# Designing a minibinder for an OsmC family peroxiredoxin

A lone histidine stands out among the arginines on a largely helical patch of our target, an OsmC family peroxiredoxin from Chloroflexota. Every structure and binding outcome described here is a computational prediction, with no measurement behind it.

The target sequence: MRLTVQHVDGMRFLATAGEHTVVVDAAPEDGGGGTAMNAPQMFAAATGACVLEFVVNSCRLREIPFERVSVELEYEELERPRRVGALEATISIEPEPPDDVKRRLIGVARHATLVNTLRRPPEMNIRFAEE

The starting binder, 94 residues long: GKALYLDIEDKIIDAVELLAEQGGGFEQKAIDTFAEIRALAKKMGDKAAAKEVFALLKKAKKTLREQKTPSYVEETTDFLYEVYAVVMQAVKNQ

In silico complex, binder last:
Amino acid sequence: MRLTVQHVDGMRFLATAGEHTVVVDAAPEDGGGGTAMNAPQMFAAATGACVLEFVVNSCRLREIPFERVSVELEYEELERPRRVGALEATISIEPEPPDDVKRRLIGVARHATLVNTLRRPPEMNIRFAEE
Amino acid sequence: GKALYLDIEDKIIDAVELLAEQGGGFEQKAIDTFAEIRALAKKMGDKAAAKEVFALLKKAKKTLREQKTPSYVEETTDFLYEVYAVVMQAVKNQ
């Protein structure tokens, strides 16, 4: 899988995957314009979307009725080093399922691709392009 | 699909929860759950996937019984995440 992130102006970046694009902007406290989601927000949003993919798929397979499914993401930035140190996902389903179904869906969510990724982080290789 | 794969998924989730909680008798309860997962996986149409599941559960059981490292519970849990991935891929390949 391949995507690009390209600097546009100020602290704004354009992320492109095939025909899809997203703008990222640093927060004002980090020298950005605050005109779009920042990188930590994009990280939390991607994690939440991944959790919901698994939850919605499970609801469909288990024939659990839903009119609305959402997740609220809260994250905490820690220091030394500066990082997202905690990520909390709160799932809501309307109509609300029984408690045993909710516990099962939390179990499913633990197997989400990005939740697995956070448990076993990828190897990072950072290089400059060669001529 | 179906009721079989949902039953397998439920048992995998049960096993992971037992390993996370580490309540009294959790190791034997987890091993009993591994046996249930194996019995269900034997019914899978995808025989290659079933064989992988059997091998992973054997490793999980061995790790949990031998307790050779202080991370034996985490290592056992990792095998169950692999079982989950094998089963879900088999569902997608139907």

On the binder's first helix, E9, D10 and D14 form salt bridges to the target's R62 or R104, while L6 and I13 supply hydrophobic contact. On its fourth helix, D78 pairs with target R119, and Y81 and Y84 lie against the histidine, target H111. Each variant is compared with the parent sequence, meaning the best design so far.

1. Is the V16E variant expected to bind the target worse? Result: No, it is predicted to bind far better. The binder's V16, on helix 1, has no consistent contact with the target. Glutamate reaches target H111, resting against it and forming a hydrogen bond. Its extra length and polar tip probably suit the histidine ring. V16E joins the parent sequence.

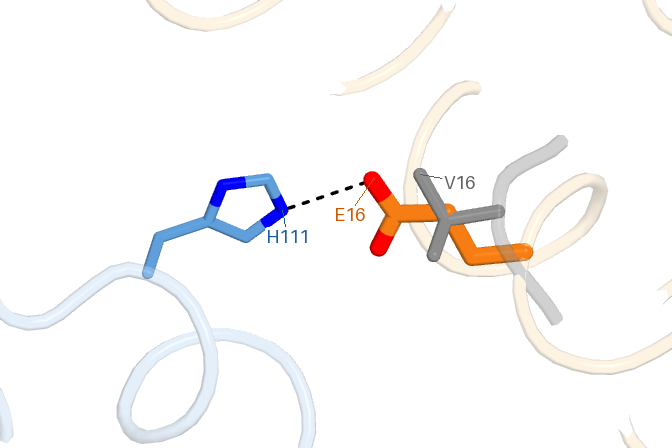
V16E beside target H111, with the old side chain in gray, the new one in orange and the target residue in blue. Here and below, any dashes link polar atoms that lie close in one sampled model; the description keeps to bonds found in a majority of the models.

2. What is the predicted consequence of I13M for target engagement? Result: Probably weaker engagement. In the parent sequence, I13 on helix 1 sits over target G107 and V108. Methionine keeps G107 and reaches target R104 and H111, but gives up V108. Glycine leaves a shallow spot on a helix, which compact, branched isoleucine may fill better than a long, flexible chain. I13 stays.

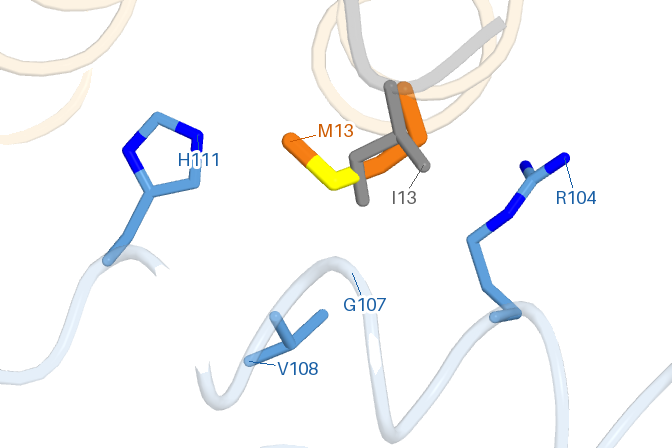
I13M with target R104, G107, V108 and H111.

3. Does Y84I compromise modelled binding? Result: Yes, binding is predicted to suffer. The binder's Y84, on helix 4, leans against target H111, and isoleucine touches the same residue. The difference may lie in shape, since a flat aromatic ring offers histidine a broader surface than a branched chain does. Tyrosine is retained.

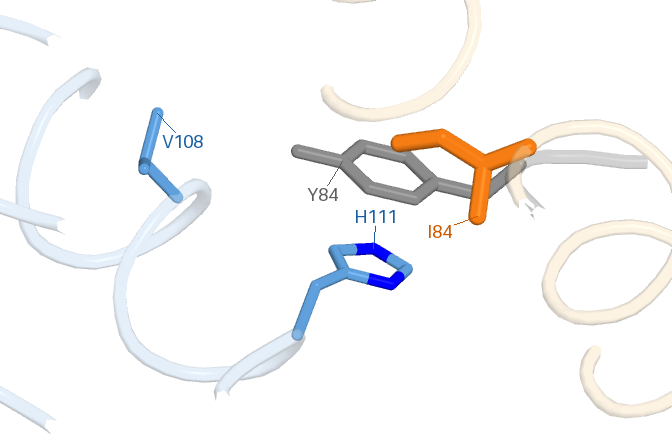
Y84I near target V108 and H111.

4. Would Y84N be expected to hurt how this binder sticks to the target? Result: Yes, it's predicted to hurt a great deal. Asparagine stays in contact with target H111 and even adds a hydrogen bond to it. With both smaller replacements faring poorly, the likely explanation is that tyrosine's ring is worth more here than the new bond. The parent sequence keeps Y84.

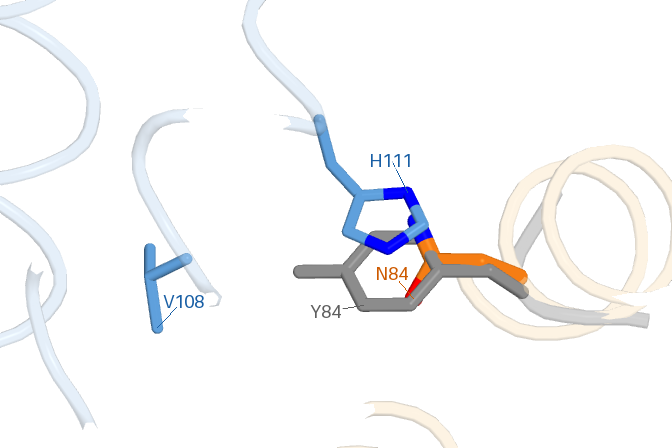
Y84N near target V108 and H111.

5. Is E17R a predicted gain-of-affinity substitution? Result: No, it reduces the expected affinity. The binder's E17, on helix 1, only grazes target R103. Arginine puts a positive charge close to that already positive side chain, so repulsion is a plausible cause. The substitution is dropped.

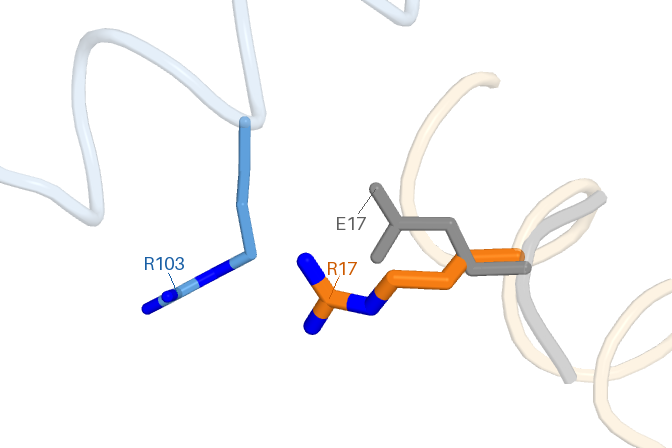
E17R next to target R103.

6. Is the L6Y variant going to bind worse in the prediction? Result: Yes, computed binding is far worse. L6, early in the binder's first helix, rests against target R62. Tyrosine keeps that contact and also touches target L61, so the contacts alone don't explain the loss. Its large, rigid ring may simply fit less comfortably. L6 remains.

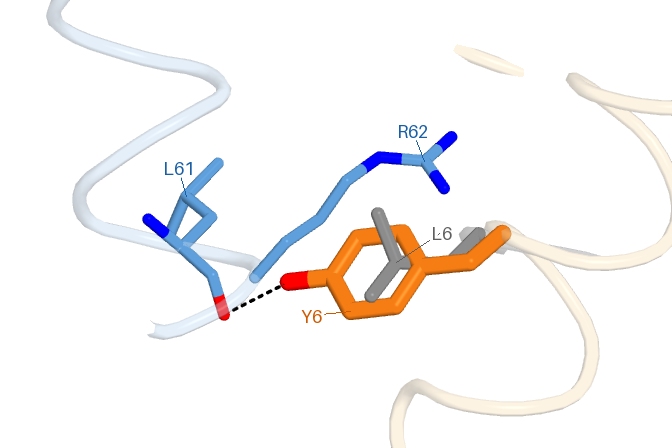
L6Y with target L61 and R62.

7. What should we expect E17W to do to target engagement? Result: Engagement is predicted to strengthen. Where glutamate only brushes target R103, tryptophan spreads across target R103, I106 and R110 and hydrogen bonds to the R103 backbone. Arginines have long hydrocarbon stems, and together with the isoleucine these probably make a good seat for a broad ring. E17W is carried forward alongside V16E.

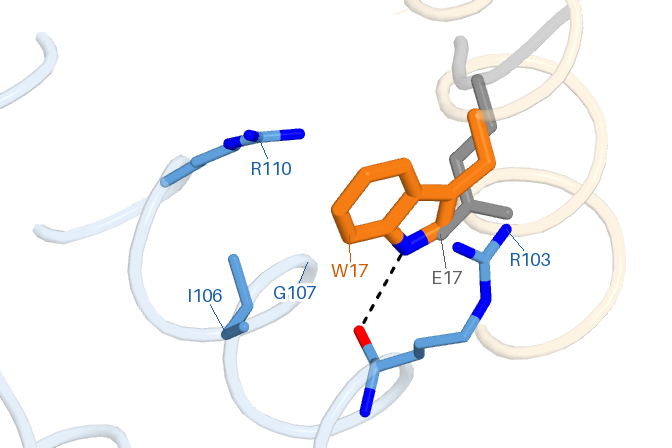
E17W among target R103, I106, G107 and R110.

8. Does K68A compromise predicted binding? Result: No, modelled binding is about the same. Position 68 lies in a binder loop, where neither lysine nor alanine makes lasting contact with the target. Trimming the side chain presumably takes nothing from the interface. The parent sequence keeps K68.

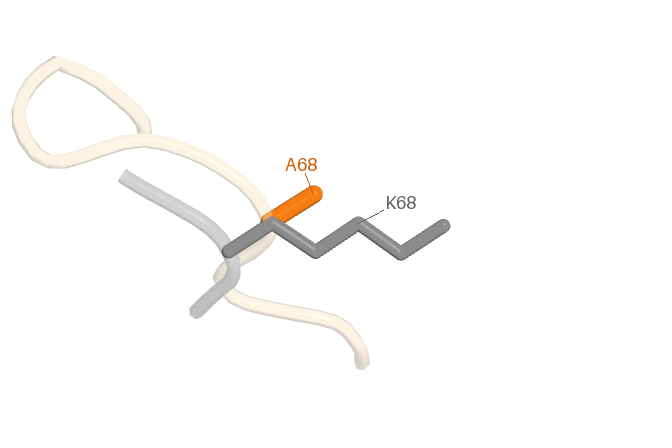
K68A on the binder, with no target residue close enough to be drawn.

9. Would D7E hurt the binder's modelled hold on the target? Result: No, the prediction shows no real effect. Although position 7 is on the binder's first helix, neither aspartate nor the slightly longer glutamate engages the target consistently. The charge is also unchanged, which fits the neutral outcome. D7 stays.

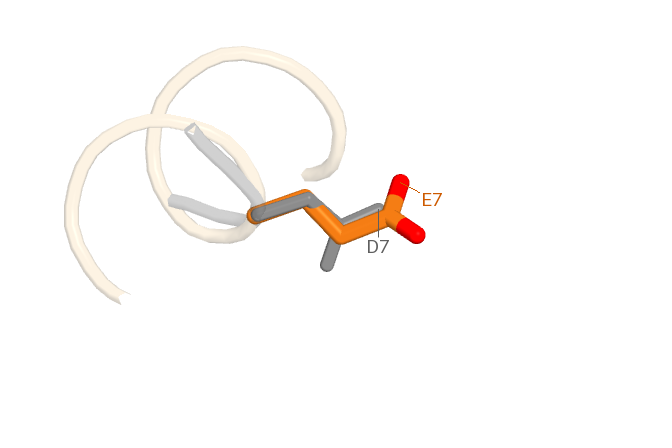
D7E on the binder, with no target residue near enough to show.

10. Is W17D expected to be a gain-of-affinity substitution? Result: No, predicted affinity falls. Aspartate forms salt bridges with target R103 and R110, but gives up tryptophan's backbone hydrogen bond and its coverage of those arginines and target I106. The binder's E21 also loses its salt bridge to target R103. Matching charges apparently cannot make up for these losses, and W17 is retained.

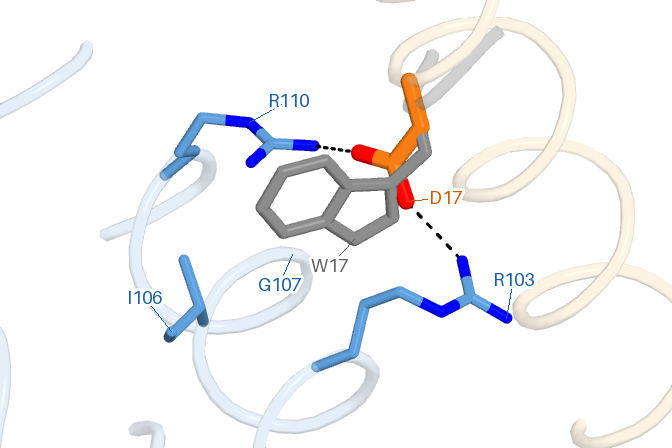
W17D among target R103, I106, G107 and R110.

11. Is the I13F variant predicted to bind the target worse? Result: Yes, modelled binding is far worse. Phenylalanine keeps isoleucine's contacts with target G107 and V108 and adds target R104 and H111. Elsewhere, binder K2 gains a salt bridge to target E63, but target R103 loses both its hydrogen bond with binder W17 and its salt bridge with binder E21. The bulky ring may be levering the helix out of position. I13 stays.

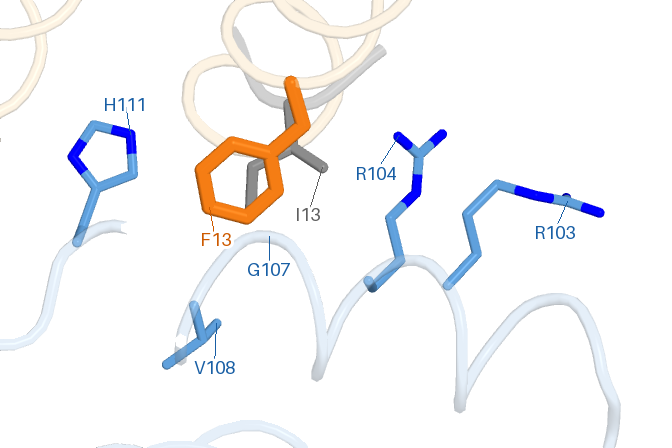
I13F with target R103, R104, G107, V108 and H111.

12. How is I13E predicted to affect target engagement? Result: Much weaker engagement is expected. Glutamate lies against target R104 and G107, and trades isoleucine's hydrophobic contact with target V108 for a hydrogen bond to its backbone. Taking a charged group out of water is costly, and that bond probably fails to repay the cost. The parent sequence is unchanged.

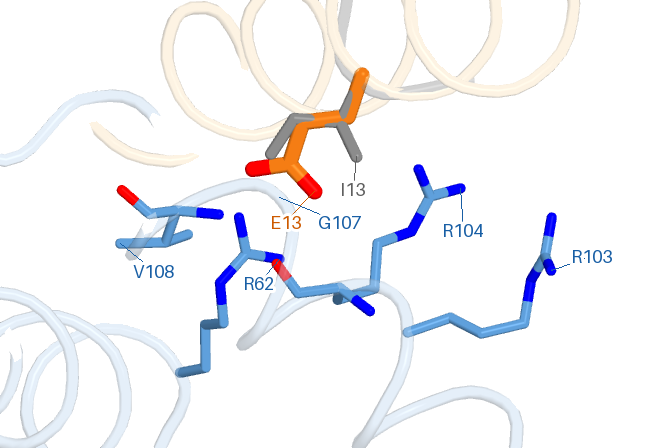
I13E with target R62, R103, R104, G107 and V108.

13. Does I13Y compromise computed binding? Result: Yes, binding is predicted to be badly compromised. Like phenylalanine, tyrosine extends beyond target G107 and V108 to R104 and H111. Binder W17 loses its hydrogen bond to target R103 and its contact with target R110, and the salt bridge from binder E21 disappears. Binder K11 also ends up near the like charge of target R104. Extra bulk again seems to disturb the neighbors, and I13 is kept.

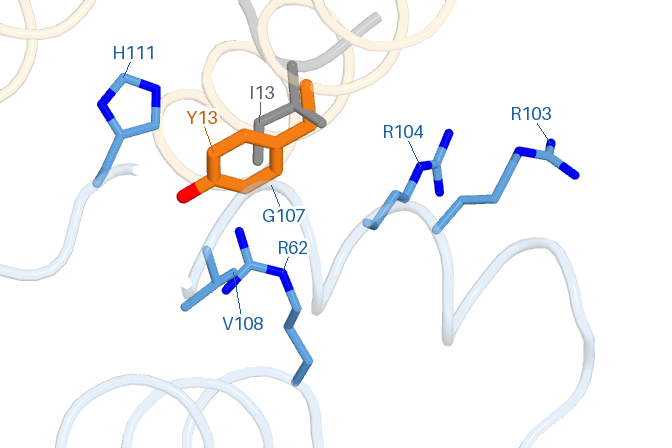
I13Y with target R62, R103, R104, G107, V108 and H111.

14. Would V91F be expected to hurt how this binder sticks? Result: No, it is actually predicted to help. V91, near the end of the binder's fourth helix, makes no regular contact with the target. Phenylalanine reaches target L61, probably extending the interface with a favorable meeting of hydrophobic side chains. V91F joins V16E and E17W in the parent sequence.

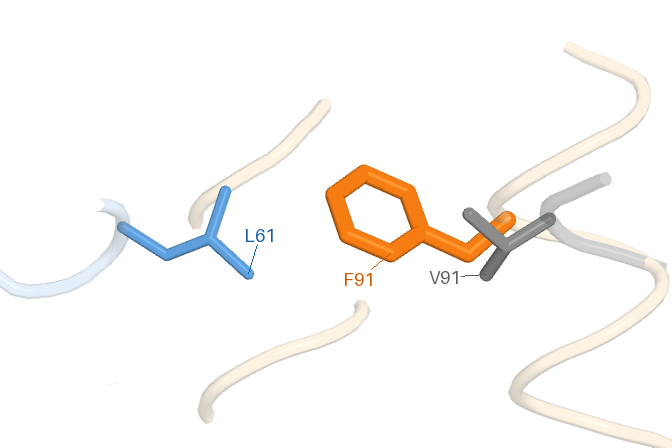
V91F beside target L61.

15. Does L6D bring a gain in predicted affinity? Result: No, it sharply reduces the expected affinity. Like leucine, aspartate lies against target R62, and a backbone hydrogen bond now links the pair. Binder K2 also settles against target L61, while binder D10 gains a backbone hydrogen bond with target R104. These additions don't account for the decline, which may reflect the loss of leucine's hydrophobic surface. L6 remains.

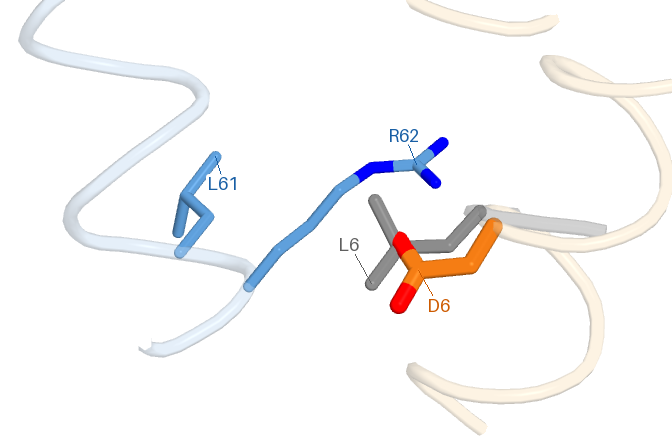
L6D with target L61 and R62.

16. Is the I13N variant expected to bind the target worse? Result: Yes, predicted binding is far worse. Asparagine still touches target G107 and hydrogen bonds to the backbone of target R104, but loses isoleucine's contact with target V108. The two side chains are fairly close in size, which suggests that this spot needs hydrophobic character as well as modest bulk. I13 stays.

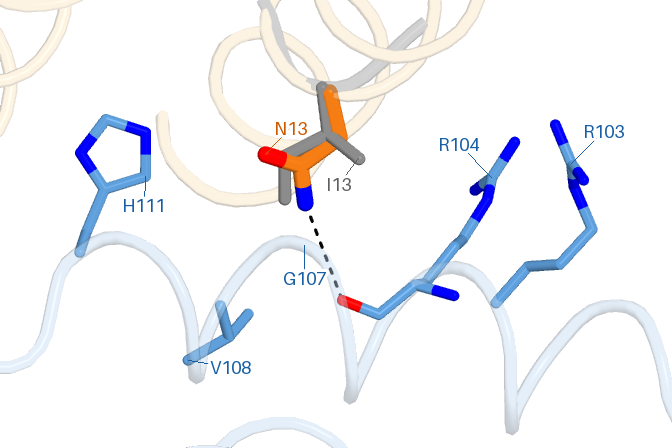
I13N with target R103, R104, G107, V108 and H111.

The best design overall is V16E+E17W+V91F. It is predicted to bind far better than the starting design, and its interface is modelled with confidence.

Its sequence: GKALYLDIEDKIIDAEWLLAEQGGGFEQKAIDTFAEIRALAKKMGDKAAAKEVFALLKKAKKTLREQKTPSYVEETTDFLYEVYAVVMQAFKNQ

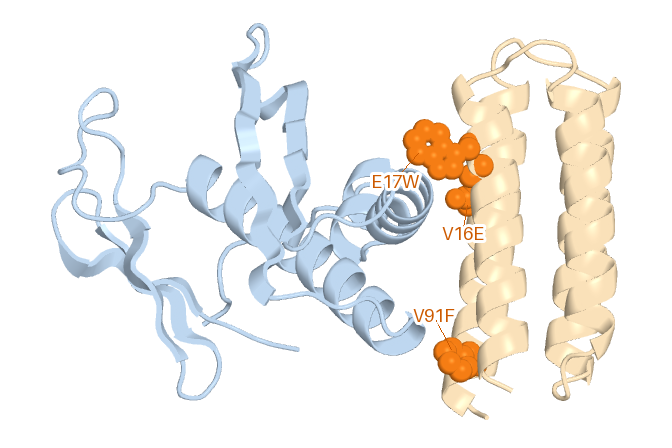
The final complex, with the target in pale blue, the binder in pale orange and the side chains that differ from the start as orange spheres.

So what does this target want from a binder? Over target G107 and V108, the predictions favor a compact, branched hydrophobic residue, isoleucine, at binder position 13. Around target H111, they favor a hydrogen-bonding glutamate at 16 and an aromatic tyrosine at 84. They also favor tryptophan at 17 across target R103 and I106, phenylalanine at 91 against target L61, and leucine at 6 beside target R62. The binder's acidic E9, D10, D14, E21 and D78 pair with the target's arginines, and its Y81 touches target H111 and R119, although no variant tests these positions directly.

The predictions argue against longer, aromatic or polar replacements at binder position 13, smaller side chains at 84, tyrosine or aspartate at 6, and a positive charge at 17. Even on this arginine-rich surface, they favor keeping a well-fitted hydrophobic or aromatic side chain over trading it for a new hydrogen bond or salt bridge.